# Fitting an antibody to a helix and loop of a Phytophthora gag-domain protein

The surface this antibody covers is the end of a helix and the loop that follows it, with a small contribution from an earlier stretch of the chain. Exposed leucine, methionine and valine side chains form a hydrophobic patch, bordered by a glutamine, an arginine and a glutamate. The target is a retrotransposon gag domain-containing protein from Phytophthora, and the sequence may be one domain of it.

Target sequence: MTSNEPDPEPTPKKFSTKLVDIENFTGEVKDGYLDAGAGDWLKRLSIQIRLGEMVDGRTWPDPIKKMVVAAHLQGAASTWFMRRFDSLQSMTFDGLCTALRYNFRCPLDRLEINAALGSTT

Starting antibody Fv: VH: EVQLVESGAEVKKPGSSVKVSCMASGGSIRNFAISWVRQAPGQGLEWMGGIIHAFKKTNYAQKFQGRVTITADASTSTVYMELSSLRSEDTAVYYCARIFVDSSSSVLSPAMDVWGQGTTVTVSS VL: QSALTQPASLSGSPGQSITISCSGSSSDIGRDYAVSWYQQHPGKAPKLIIYDNSKRPSGVSDRLSGSKSGTTASLTISGLQAEDEADYYCSSYTSSRELVFGGGTKLTVL

Structure prediction before any mutation:
Amino acid sequence: MTSNEPDPEPTPKKFSTKLVDIENFTGEVKDGYLDAGAGDWLKRLSIQIRLGEMVDGRTWPDPIKKMVVAAHLQGAASTWFMRRFDSLQSMTFDGLCTALRYNFRCPLDRLEINAALGSTT
Amino acid sequence: EVQLVESGAEVKKPGSSVKVSCMASGGSIRNFAISWVRQAPGQGLEWMGGIIHAFKKTNYAQKFQGRVTITADASTSTVYMELSSLRSEDTAVYYCARIFVDSSSSVLSPAMDVWGQGTTVTVSS
Amino acid sequence: QSALTQPASLSGSPGQSITISCSGSSSDIGRDYAVSWYQQHPGKAPKLIIYDNSKRPSGVSDRLSGSKSGTTASLTISGLQAEDEADYYCSSYTSSRELVFGGGTKLTVL
């Protein structure tokens, strides 16, 4: 122990999660779009997470990555997450991402689109 | 598809500096890191440092600490490497390379998947 | 004096298989980091051939395979062809947050 420092409590490992600066995902489908863009948003978020891991020199644990997701949800997406908090907390990060993509997928499936429009549209 | 185009060859005197540019097209430098790697004639690859522009973070190999500076200009999608106090031993080809960020890996897995064509820097007296 | 050790040269005959080793300390090539491999023909920039220990980028032949066990990574080239004659480098991210390269292996196809 140094003579001039207090005896520190063990601190949680610090992860540079504050470097992640990406637009919030709302879950809303905007006019002219087929879906809310969850797949593209998660791809951009995942890139930011990997860049943060490079800064830290190590991977981030799943709980930390899930906290990063939760911190960037808004509106319907935030409501969805909070309603399912216990089940989402038990998932891996990849599991959470899969659940998010599924819940906010295109409201019309491919078969319904083909049936309604035929092959000429 | 990302491409990296480097500036042209340079001939320099000992004691001077060189600044090599690396322009990225087909993607935003916010979305990946850029490394600088050099290769002296007949020698192997040597990592000099890199930049994560989105986070304004740079890291330099200890061998080059204090002589190398890596910067970026997002408006032109260009990364620069400046090496100062040049000596004859700095004669090399200087490559920029994109660090590939694979989100599907379970471990930290940086790899350089896109390379510039290389810039020859000759330091002679 | 690279952080990662590779044999300086190897040779093989057309049609044979050859394996290039890459080893280092746990801080330079350890469990928490993946290895990548690069092929370099004379006068050309390096080309990524293996990442994440064993994955091939699109357009890289399945004759090339990678593996890692402990602190040793291996690149295997089966069915050697003349175009495989090149320099090969391994690379890893380290605990000091640097990328490091092996010294390189000159592969000759005889």

All structures and binding effects here are computed predictions, with no experimental measurement behind them. Residues are numbered sequentially along each chain, without an antibody numbering scheme.

In the starting model, CDR-H2 covers the hydrophobic patch, CDR-H3 runs from target Arg50 to the loop, and the light chain meets target Met54 and Gly57. Each variant is built on and compared with the baseline, the best design so far.

## 1. Heavy-chain Phe55Leu/Ser105Arg and light-chain Tyr93Ile

Heavy-chain Phe55 lies against target Leu19, Gln48, Leu51, Gly52 and Val55, and the backbone of heavy-chain Ser105 hydrogen-bonds to target Arg50. Light-chain Tyr93 bonds to the backbone of target Met54.

The variant ranks far lower and has no reliable pose. Leucine may underfill the ring's site, and arginine may repel target Arg50, but the effects cannot be separated.

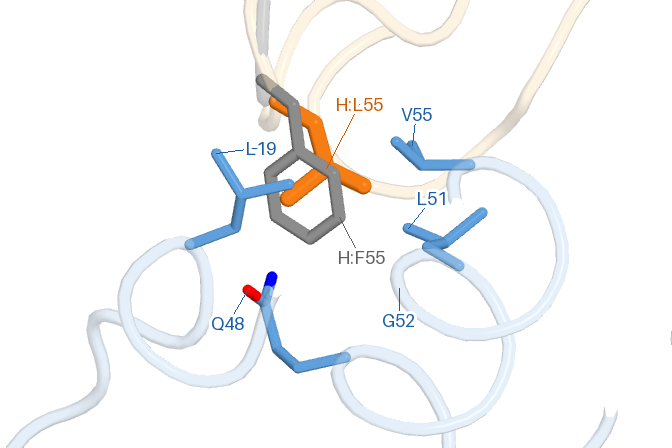
Heavy-chain Phe55Leu laid onto the baseline pose, with the old side chain gray, the new one orange, and target Leu19, Gln48, Leu51, Gly52 and Val55 blue. Here and below, any dashes link polar atoms that lie close in one sampled model; the description keeps to bonds found in a majority of the models.

## 2. Heavy-chain Arg30Gln/Ser105Trp/Ser109Glu

In the heavy chain, Arg30 grazes target Leu51, Ser105 bonds to target Arg50, and Ser109 has no persistent contact.

This combination comes out behind in the prediction, with its placement uncertain. A bulky tryptophan or an added charge could disturb the shape of CDR-H3.

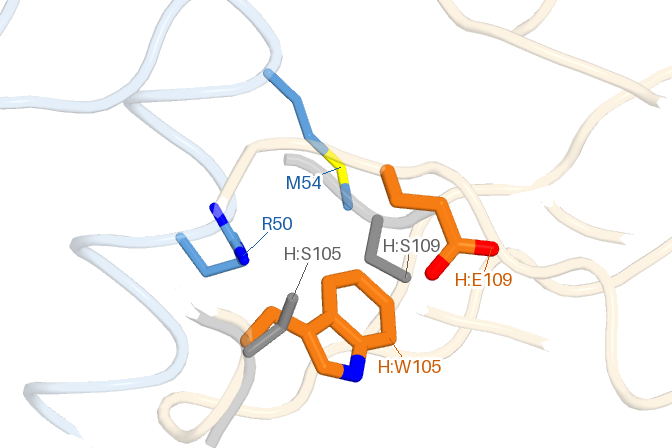
Heavy-chain Ser105Trp/Ser109Glu with target Arg50 and Met54.

## 3. Heavy-chain Arg30Met/Ile99Leu/Val107Ala

Heavy-chain Ile99 rests on target Met54. The other two positions are peripheral, with Arg30 brushing target Leu51 and Val107 brushing target Arg50 and Thr59.

The variant ranks about level, so the baseline stays. The new leucine eases away from target Met54 while heavy-chain Ile52 gains contact with it, perhaps an even trade.

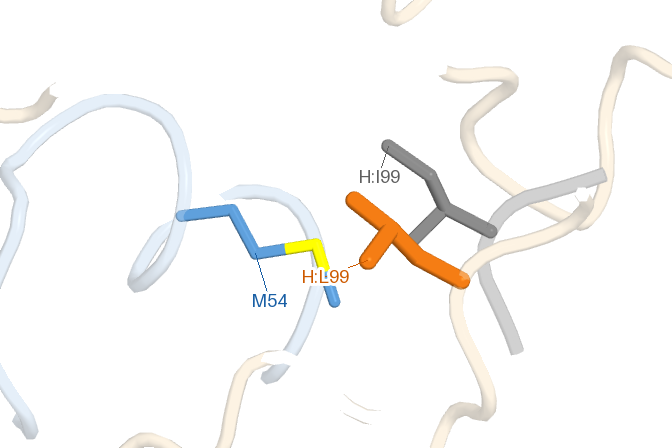
Heavy-chain Ile99Leu beside target Met54.

## 4. Heavy-chain Val101Gln/Val107Tyr/Leu108Asn

Within CDR-H3, Val101 leans on target Arg50, Val107 makes only glancing contacts, and Leu108 nestles among target Glu53, Met54, Gly57 and Arg58.

The result ranks far worse, and the model cannot place it confidently. Putting polar amides at two packing positions probably sacrifices hydrophobic burial, though the tyrosine may also contribute.

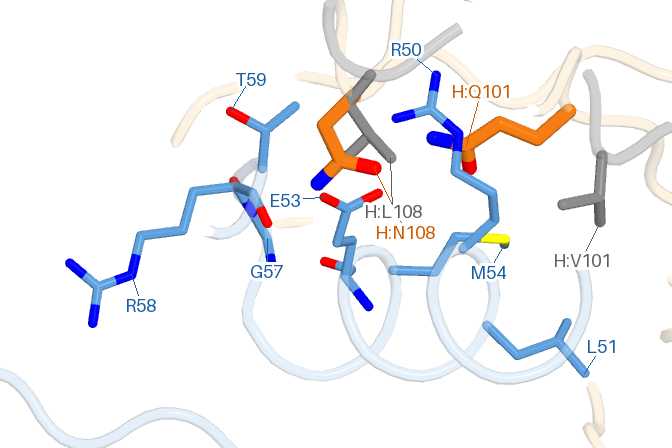
Heavy-chain Val101Gln/Leu108Asn laid onto the baseline pose, near target Arg50, Glu53, Met54, Gly57 and Arg58.

## 5. Heavy-chain Ile99Thr and light-chain Tyr93Phe/Ser95Arg

Heavy-chain Ile99 and light-chain Tyr93 both meet target Met54, one by packing and the other by a hydrogen bond. Light-chain Ser95 has no stable partner on the target.

This variant outperforms the baseline in silico and replaces it. Light-chain Phe93 now packs against target Met54, heavy-chain Thr99 only skims it, and light-chain Arg95 remains unengaged. Heavy-chain Ile52 and Lys57 gain target Met54 and Leu19, respectively. The methionine may prefer a nonpolar ring nearby, although no single mutation is isolated.

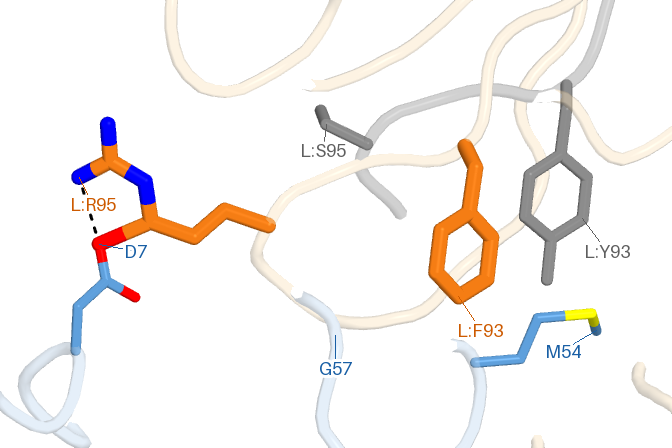
Light-chain Tyr93Phe/Ser95Arg with target Asp7, Met54 and Gly57.

## 6. Heavy-chain Asp102Asn/Ser103Thr/Pro110Val

In the new baseline, heavy-chain Asp102 and Ser103 lightly touch target Arg50, and heavy-chain Pro110 grazes target Met54.

The variant is inferior by the score. Its threonine bonds to target Glu53 and contacts target Thr59, and its valine packs against target Met54. However, heavy-chain Ser105 and Val107 lose their backbone bonds to target Arg50, which may outweigh those gains.

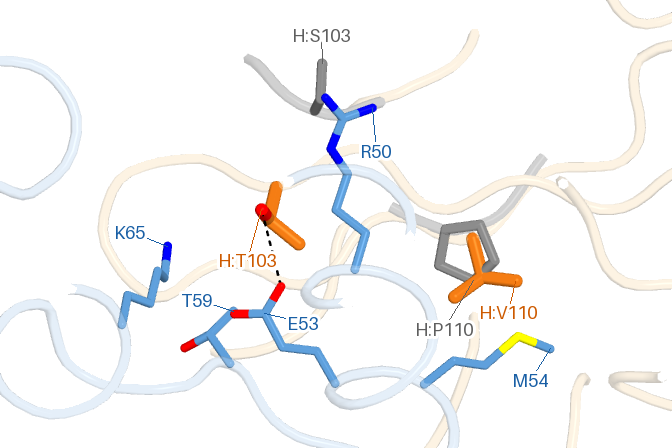
Heavy-chain Ser103Thr/Pro110Val, with the baseline laid onto the new pose, near target Arg50, Glu53, Met54 and Thr59.

## 7. Heavy-chain Asp102Asn/Leu108Met

Heavy-chain Asp102 sits at the edge of target Arg50, while heavy-chain Leu108 spans target Glu53, Met54, Gly57 and Arg58.

The pair ranks lower. The methionine keeps only target Gly57 and Arg58, and heavy-chain Val101, Ser105 and Val107 lose their hold on target Arg50. Extra packing elsewhere on target Met54 and Val55 apparently cannot make up for a looser CDR-H3.

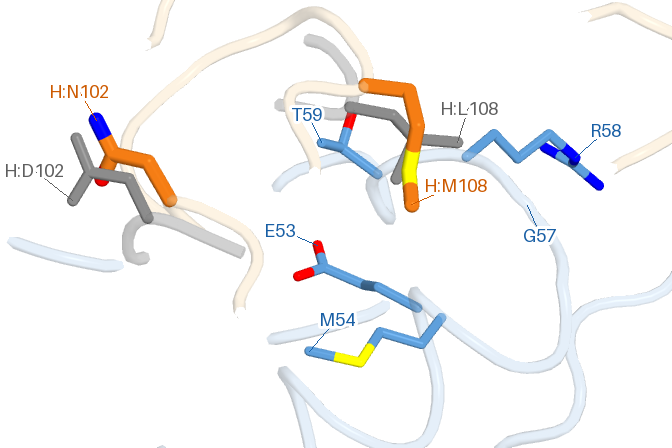
Heavy-chain Asp102Asn/Leu108Met, with the baseline laid onto the new pose, near target Glu53, Met54, Gly57 and Arg58.

## 8. Light-chain Phe93Leu/Arg95His

Light-chain Phe93 rests on target Met54, and light-chain Arg95 makes no lasting contact.

The variant comes out ahead in the prediction and becomes the baseline. Neither new side chain steadily touches the target, so local contacts do not explain the gain. It may be indirect: heavy-chain Arg30 now bonds to the backbone of target Asp21 and, through its own backbone, to target Gln48. Heavy-chain Ala33 also reaches target Met54, while heavy-chain Lys57 leaves target Leu19.

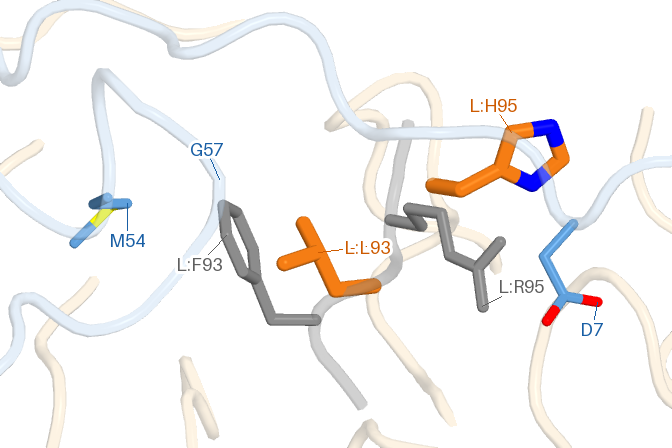
Light-chain Phe93Leu/Arg95His with target Asp7, Met54 and Gly57.

## 9. Heavy-chain Phe32Leu/Val107Glu/Leu108Asn

In the heavy chain, Phe32 brushes target Leu51, the Val107 backbone bonds to target Arg50, and Leu108 covers the end of the helix.

This set underperforms badly in silico and yields no dependable pose. It shares Leu108Asn with variant 4, which suggests, without proving, that a small polar residue suits that site poorly.

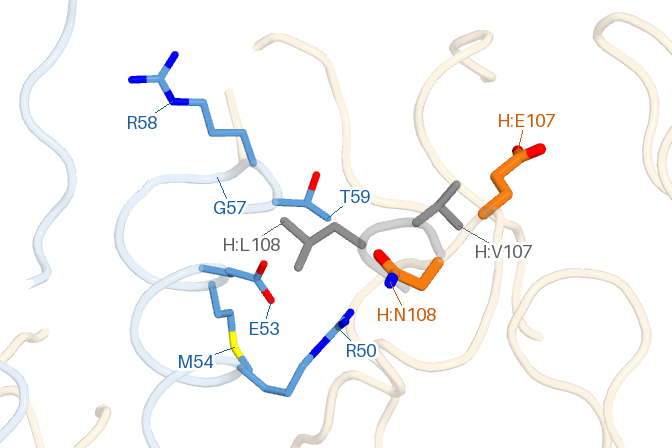
Heavy-chain Val107Glu/Leu108Asn laid onto the baseline pose, near target Arg50, Glu53, Met54, Gly57 and Arg58.

## 10. Heavy-chain Phe32Tyr/Lys57Ala

Heavy-chain Phe32 has only marginal contact with target Leu51, whereas heavy-chain Lys57 lies along target Val55.

The variant ranks worse. The tyrosine stays marginal, and the alanine scarcely reaches target Val55, suggesting that lysine's long aliphatic stem is useful. Heavy-chain Asn31 gains target Ile47 and Gln48, but the heavy-chain Arg30 bonds and Ala33 packing disappear.

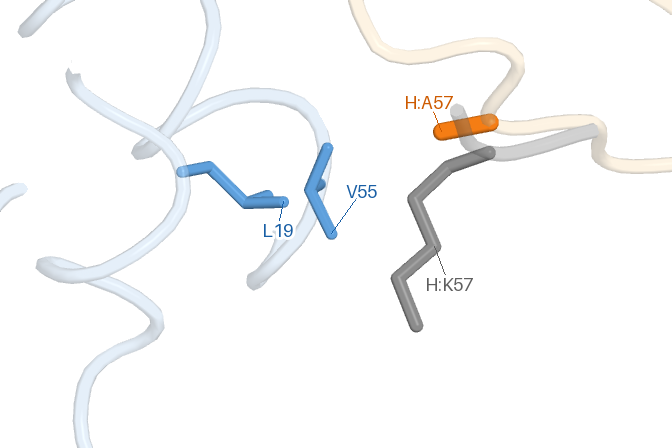
Heavy-chain Lys57Ala with target Leu19 and Val55.

## 11. Heavy-chain Ser105Asp and light-chain Glu98Lys

Heavy-chain Ser105 offers its backbone to target Arg50, and light-chain Glu98 has no regular contact.

The prediction puts this variant far behind. An aspartate might be expected to pair with the arginine, yet it makes no stable contact, and neither does the lysine. Heavy-chain Arg30 loses its bonds and heavy-chain Ile52 loses target Val55, although heavy-chain Asn31 gains target Ile47. Either charge change could be unsettling the loops.

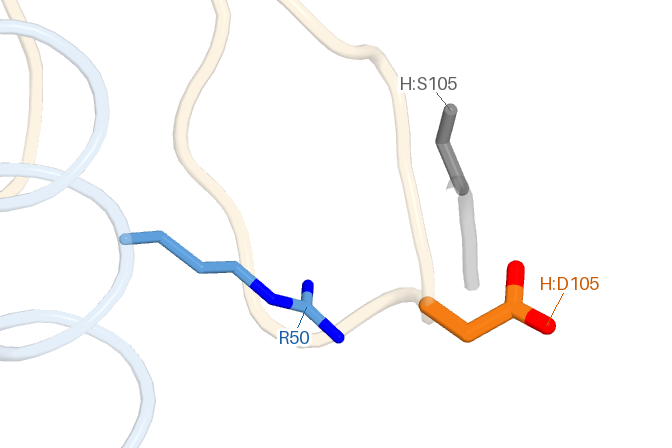
Heavy-chain Ser105Asp, with the baseline laid onto the new pose, beside target Arg50.

## 12. Heavy-chain Asn31Tyr/Ile52Leu/Ser105Glu

Heavy-chain Asn31 skims target Ile47, Gln48 and Leu51. Heavy-chain Ile52 sits on target Leu51, Met54 and Val55, and heavy-chain Ser105 bonds to target Arg50.

By the score this variant is far inferior, and no convincing pose emerges. Replacing Ser105 again accompanies a loss, but the bulky tyrosine or leucine's different branching could also spoil the fit.

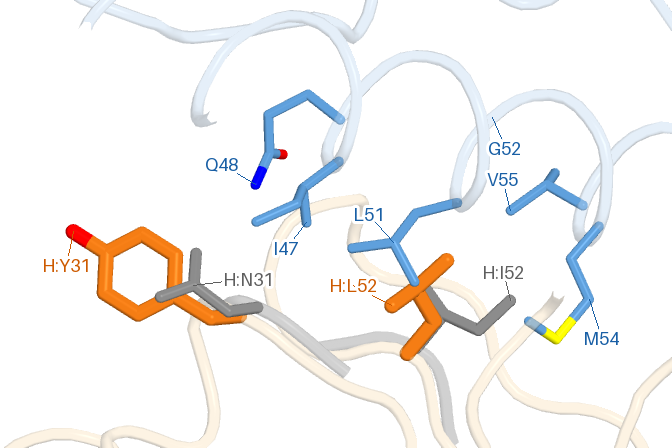
Heavy-chain Asn31Tyr/Ile52Leu laid onto the baseline pose, near target Ile47, Gln48, Leu51, Met54 and Val55.

## 13. Heavy-chain Phe32Val/Phe55Trp

Heavy-chain Phe32 grazes target Leu51, while heavy-chain Phe55 fits among target Leu19, Val20, Gln48, Leu51, Gly52 and Val55.

The pair ranks far lower. Tryptophan adds a hydrogen bond to the backbone of target Leu19 but gives up target Val20 and Val55. The heavy-chain Arg30 bonds and Ala33 packing go too. The indole may be too large, or the valine may support CDR-H1 less well.

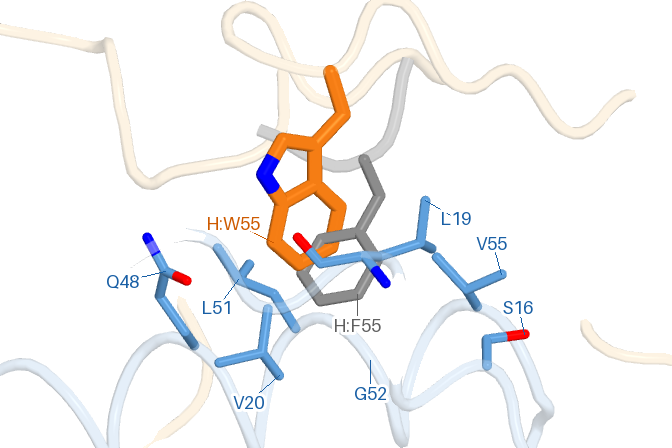
Heavy-chain Phe55Trp among target Leu19, Val20, Gln48, Leu51, Gly52 and Val55.

## 14. Heavy-chain Ser103Ala/Val107Ile/Leu108Phe

In CDR-H3, Ser103 brushes target Arg50, the Val107 backbone bonds to it, and Leu108 occupies the junction of helix and loop.

The variant underperforms in silico. Phenylalanine keeps the leucine's partners and alanine packs against target Arg50, but the pose shifts. The hydrogen bonds from heavy-chain positions 30 and 107 are lost, and heavy-chain Phe55 leaves target Val20. The added bulk plausibly displaces the antibody.

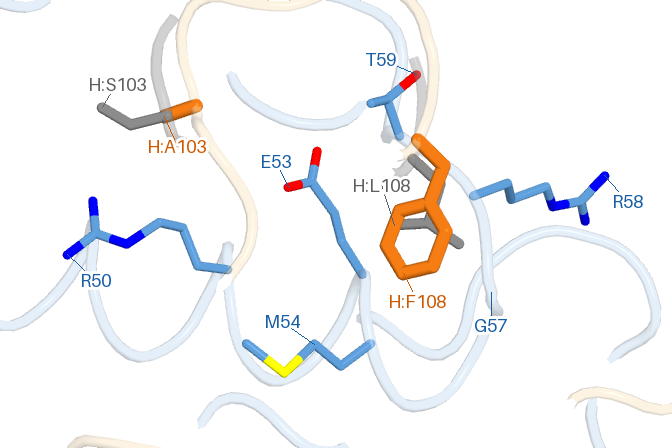
Heavy-chain Ser103Ala/Leu108Phe, with the baseline laid onto the new pose, near target Arg50, Glu53, Met54, Gly57 and Arg58.

## 15. Heavy-chain Asp102Gln/Leu108Ile

Heavy-chain Asp102 just reaches target Arg50, and heavy-chain Leu108 contacts target Glu53, Met54, Gly57 and Arg58.

This one ranks far worse. The glutamine has no steady partner, and the isoleucine exchanges target Met54 for Thr59. The antibody moves, gaining bonds to target Asp56 and Thr59 but losing those of heavy-chain Arg30, along with packing on target Val20. Side-chain shape seems to matter at position 108, beyond hydrophobicity alone.

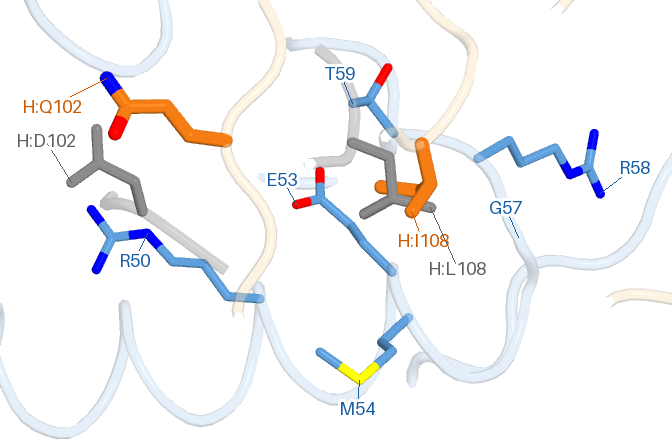
Heavy-chain Asp102Gln/Leu108Ile with target Arg50, Glu53, Met54, Gly57, Arg58 and Thr59.

## 16. Heavy-chain Ala54Ser/Asp102Leu and light-chain Leu93Phe

Heavy-chain Ala54 lightly touches target Leu19, Gln48 and Leu51, and heavy-chain Asp102 grazes target Arg50. Light-chain Leu93 has no consistent contact.

The variant ranks higher and is carried forward. The serine hydrogen-bonds to target Gln48, while the leucine only brushes target Arg50 and the phenylalanine skims target Met54 and Gly57. Backbone bonding to target Arg50 passes from heavy-chain Ser105 and Val107 to Val101. A small hydroxyl meeting the glutamine is an attractive explanation, but the credit belongs to the set.

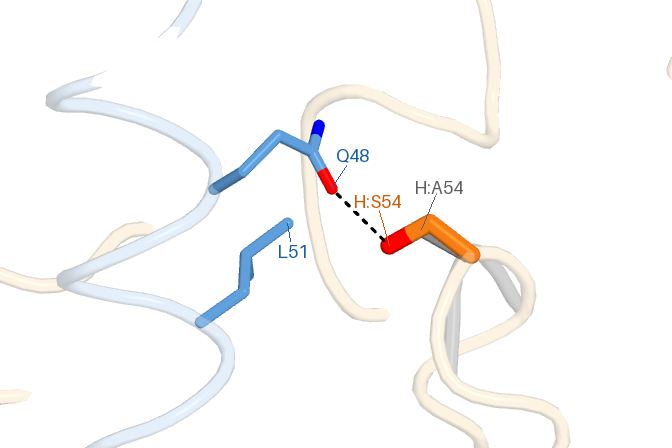
Heavy-chain Ala54Ser with target Gln48 and Leu51.

## 17. Heavy-chain Phe32Met/Ser106Asn

Heavy-chain Phe32 and Ser106 make glancing contact with target Leu51 and Thr59, respectively.

The variant comes out behind in the prediction. Both replacements remain peripheral, but heavy-chain Val101 loses its bond to target Arg50 and heavy-chain Pro110 its packing on target Met54. An indirect effect on CDR-H3 seems likely.

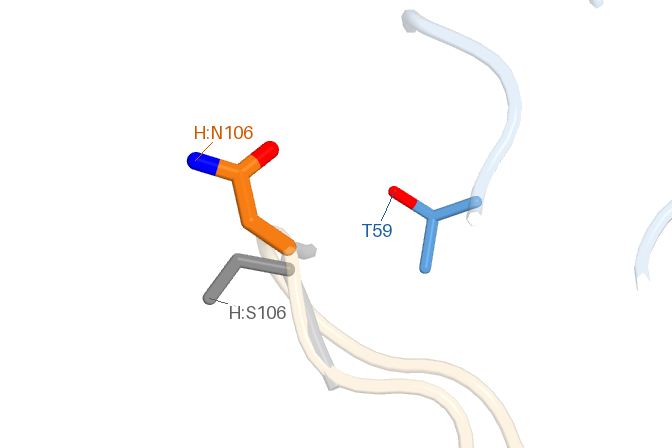
Heavy-chain Ser106Asn beside target Thr59.

## The resulting design

Variant 16 is the best overall and ranks far higher than the start. It carries heavy-chain Ala54Ser/Ile99Thr/Asp102Leu and light-chain Tyr93Phe/Ser95His, and its interface is predicted with confidence.

Final sequence: VH: EVQLVESGAEVKKPGSSVKVSCMASGGSIRNFAISWVRQAPGQGLEWMGGIIHSFKKTNYAQKFQGRVTITADASTSTVYMELSSLRSEDTAVYYCARTFVLSSSSVLSPAMDVWGQGTTVTVSS VL: QSALTQPASLSGSPGQSITISCSGSSSDIGRDYAVSWYQQHPGKAPKLIIYDNSKRPSGVSDRLSGSKSGTTASLTISGLQAEDEADYYCSSFTHSRELVFGGGTKLTVL

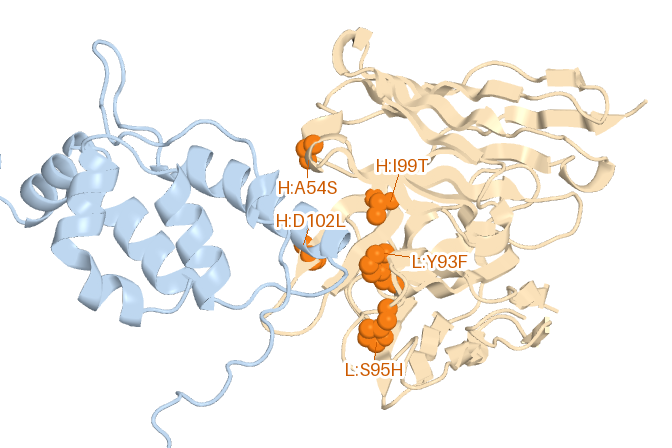
The final complex, with the target pale blue, the antibody pale orange, and side chains that differ from the start as orange spheres.

## What this target wants from a binder

The predictions favor closely fitted hydrophobic side chains over the helix. Heavy-chain Phe55 bridges it to target Leu19 and Val20, heavy-chain Ile52 covers target Leu51, Met54 and Val55, and the long heavy-chain Lys57 flanks target Val55. Compact heavy-chain Thr99, Val101 and Pro110 surround target Met54. Where the helix gives way to the loop, leucine is preferred at heavy-chain 108, with light-chain Tyr33 and Arg97 helping to hold target Gly57.

At the polar rim, the predictions favor hydrogen bonds to target Gln48, from heavy-chain Ser54 and the Arg30 backbone, and to target Arg50, from the CDR-H3 backbone. Light-chain 93 does well as phenylalanine or leucine.

They argue against polar or reshaped side chains at heavy-chain 108, a smaller or larger residue at heavy-chain 55, charge or bulk at heavy-chain 105, and replacing heavy-chain Phe32 despite its slight contact. Each of these warnings is inferred from combined mutations. In these models, a new contact seldom pays when it costs the existing hold on target Arg50 or the hydrophobic patch.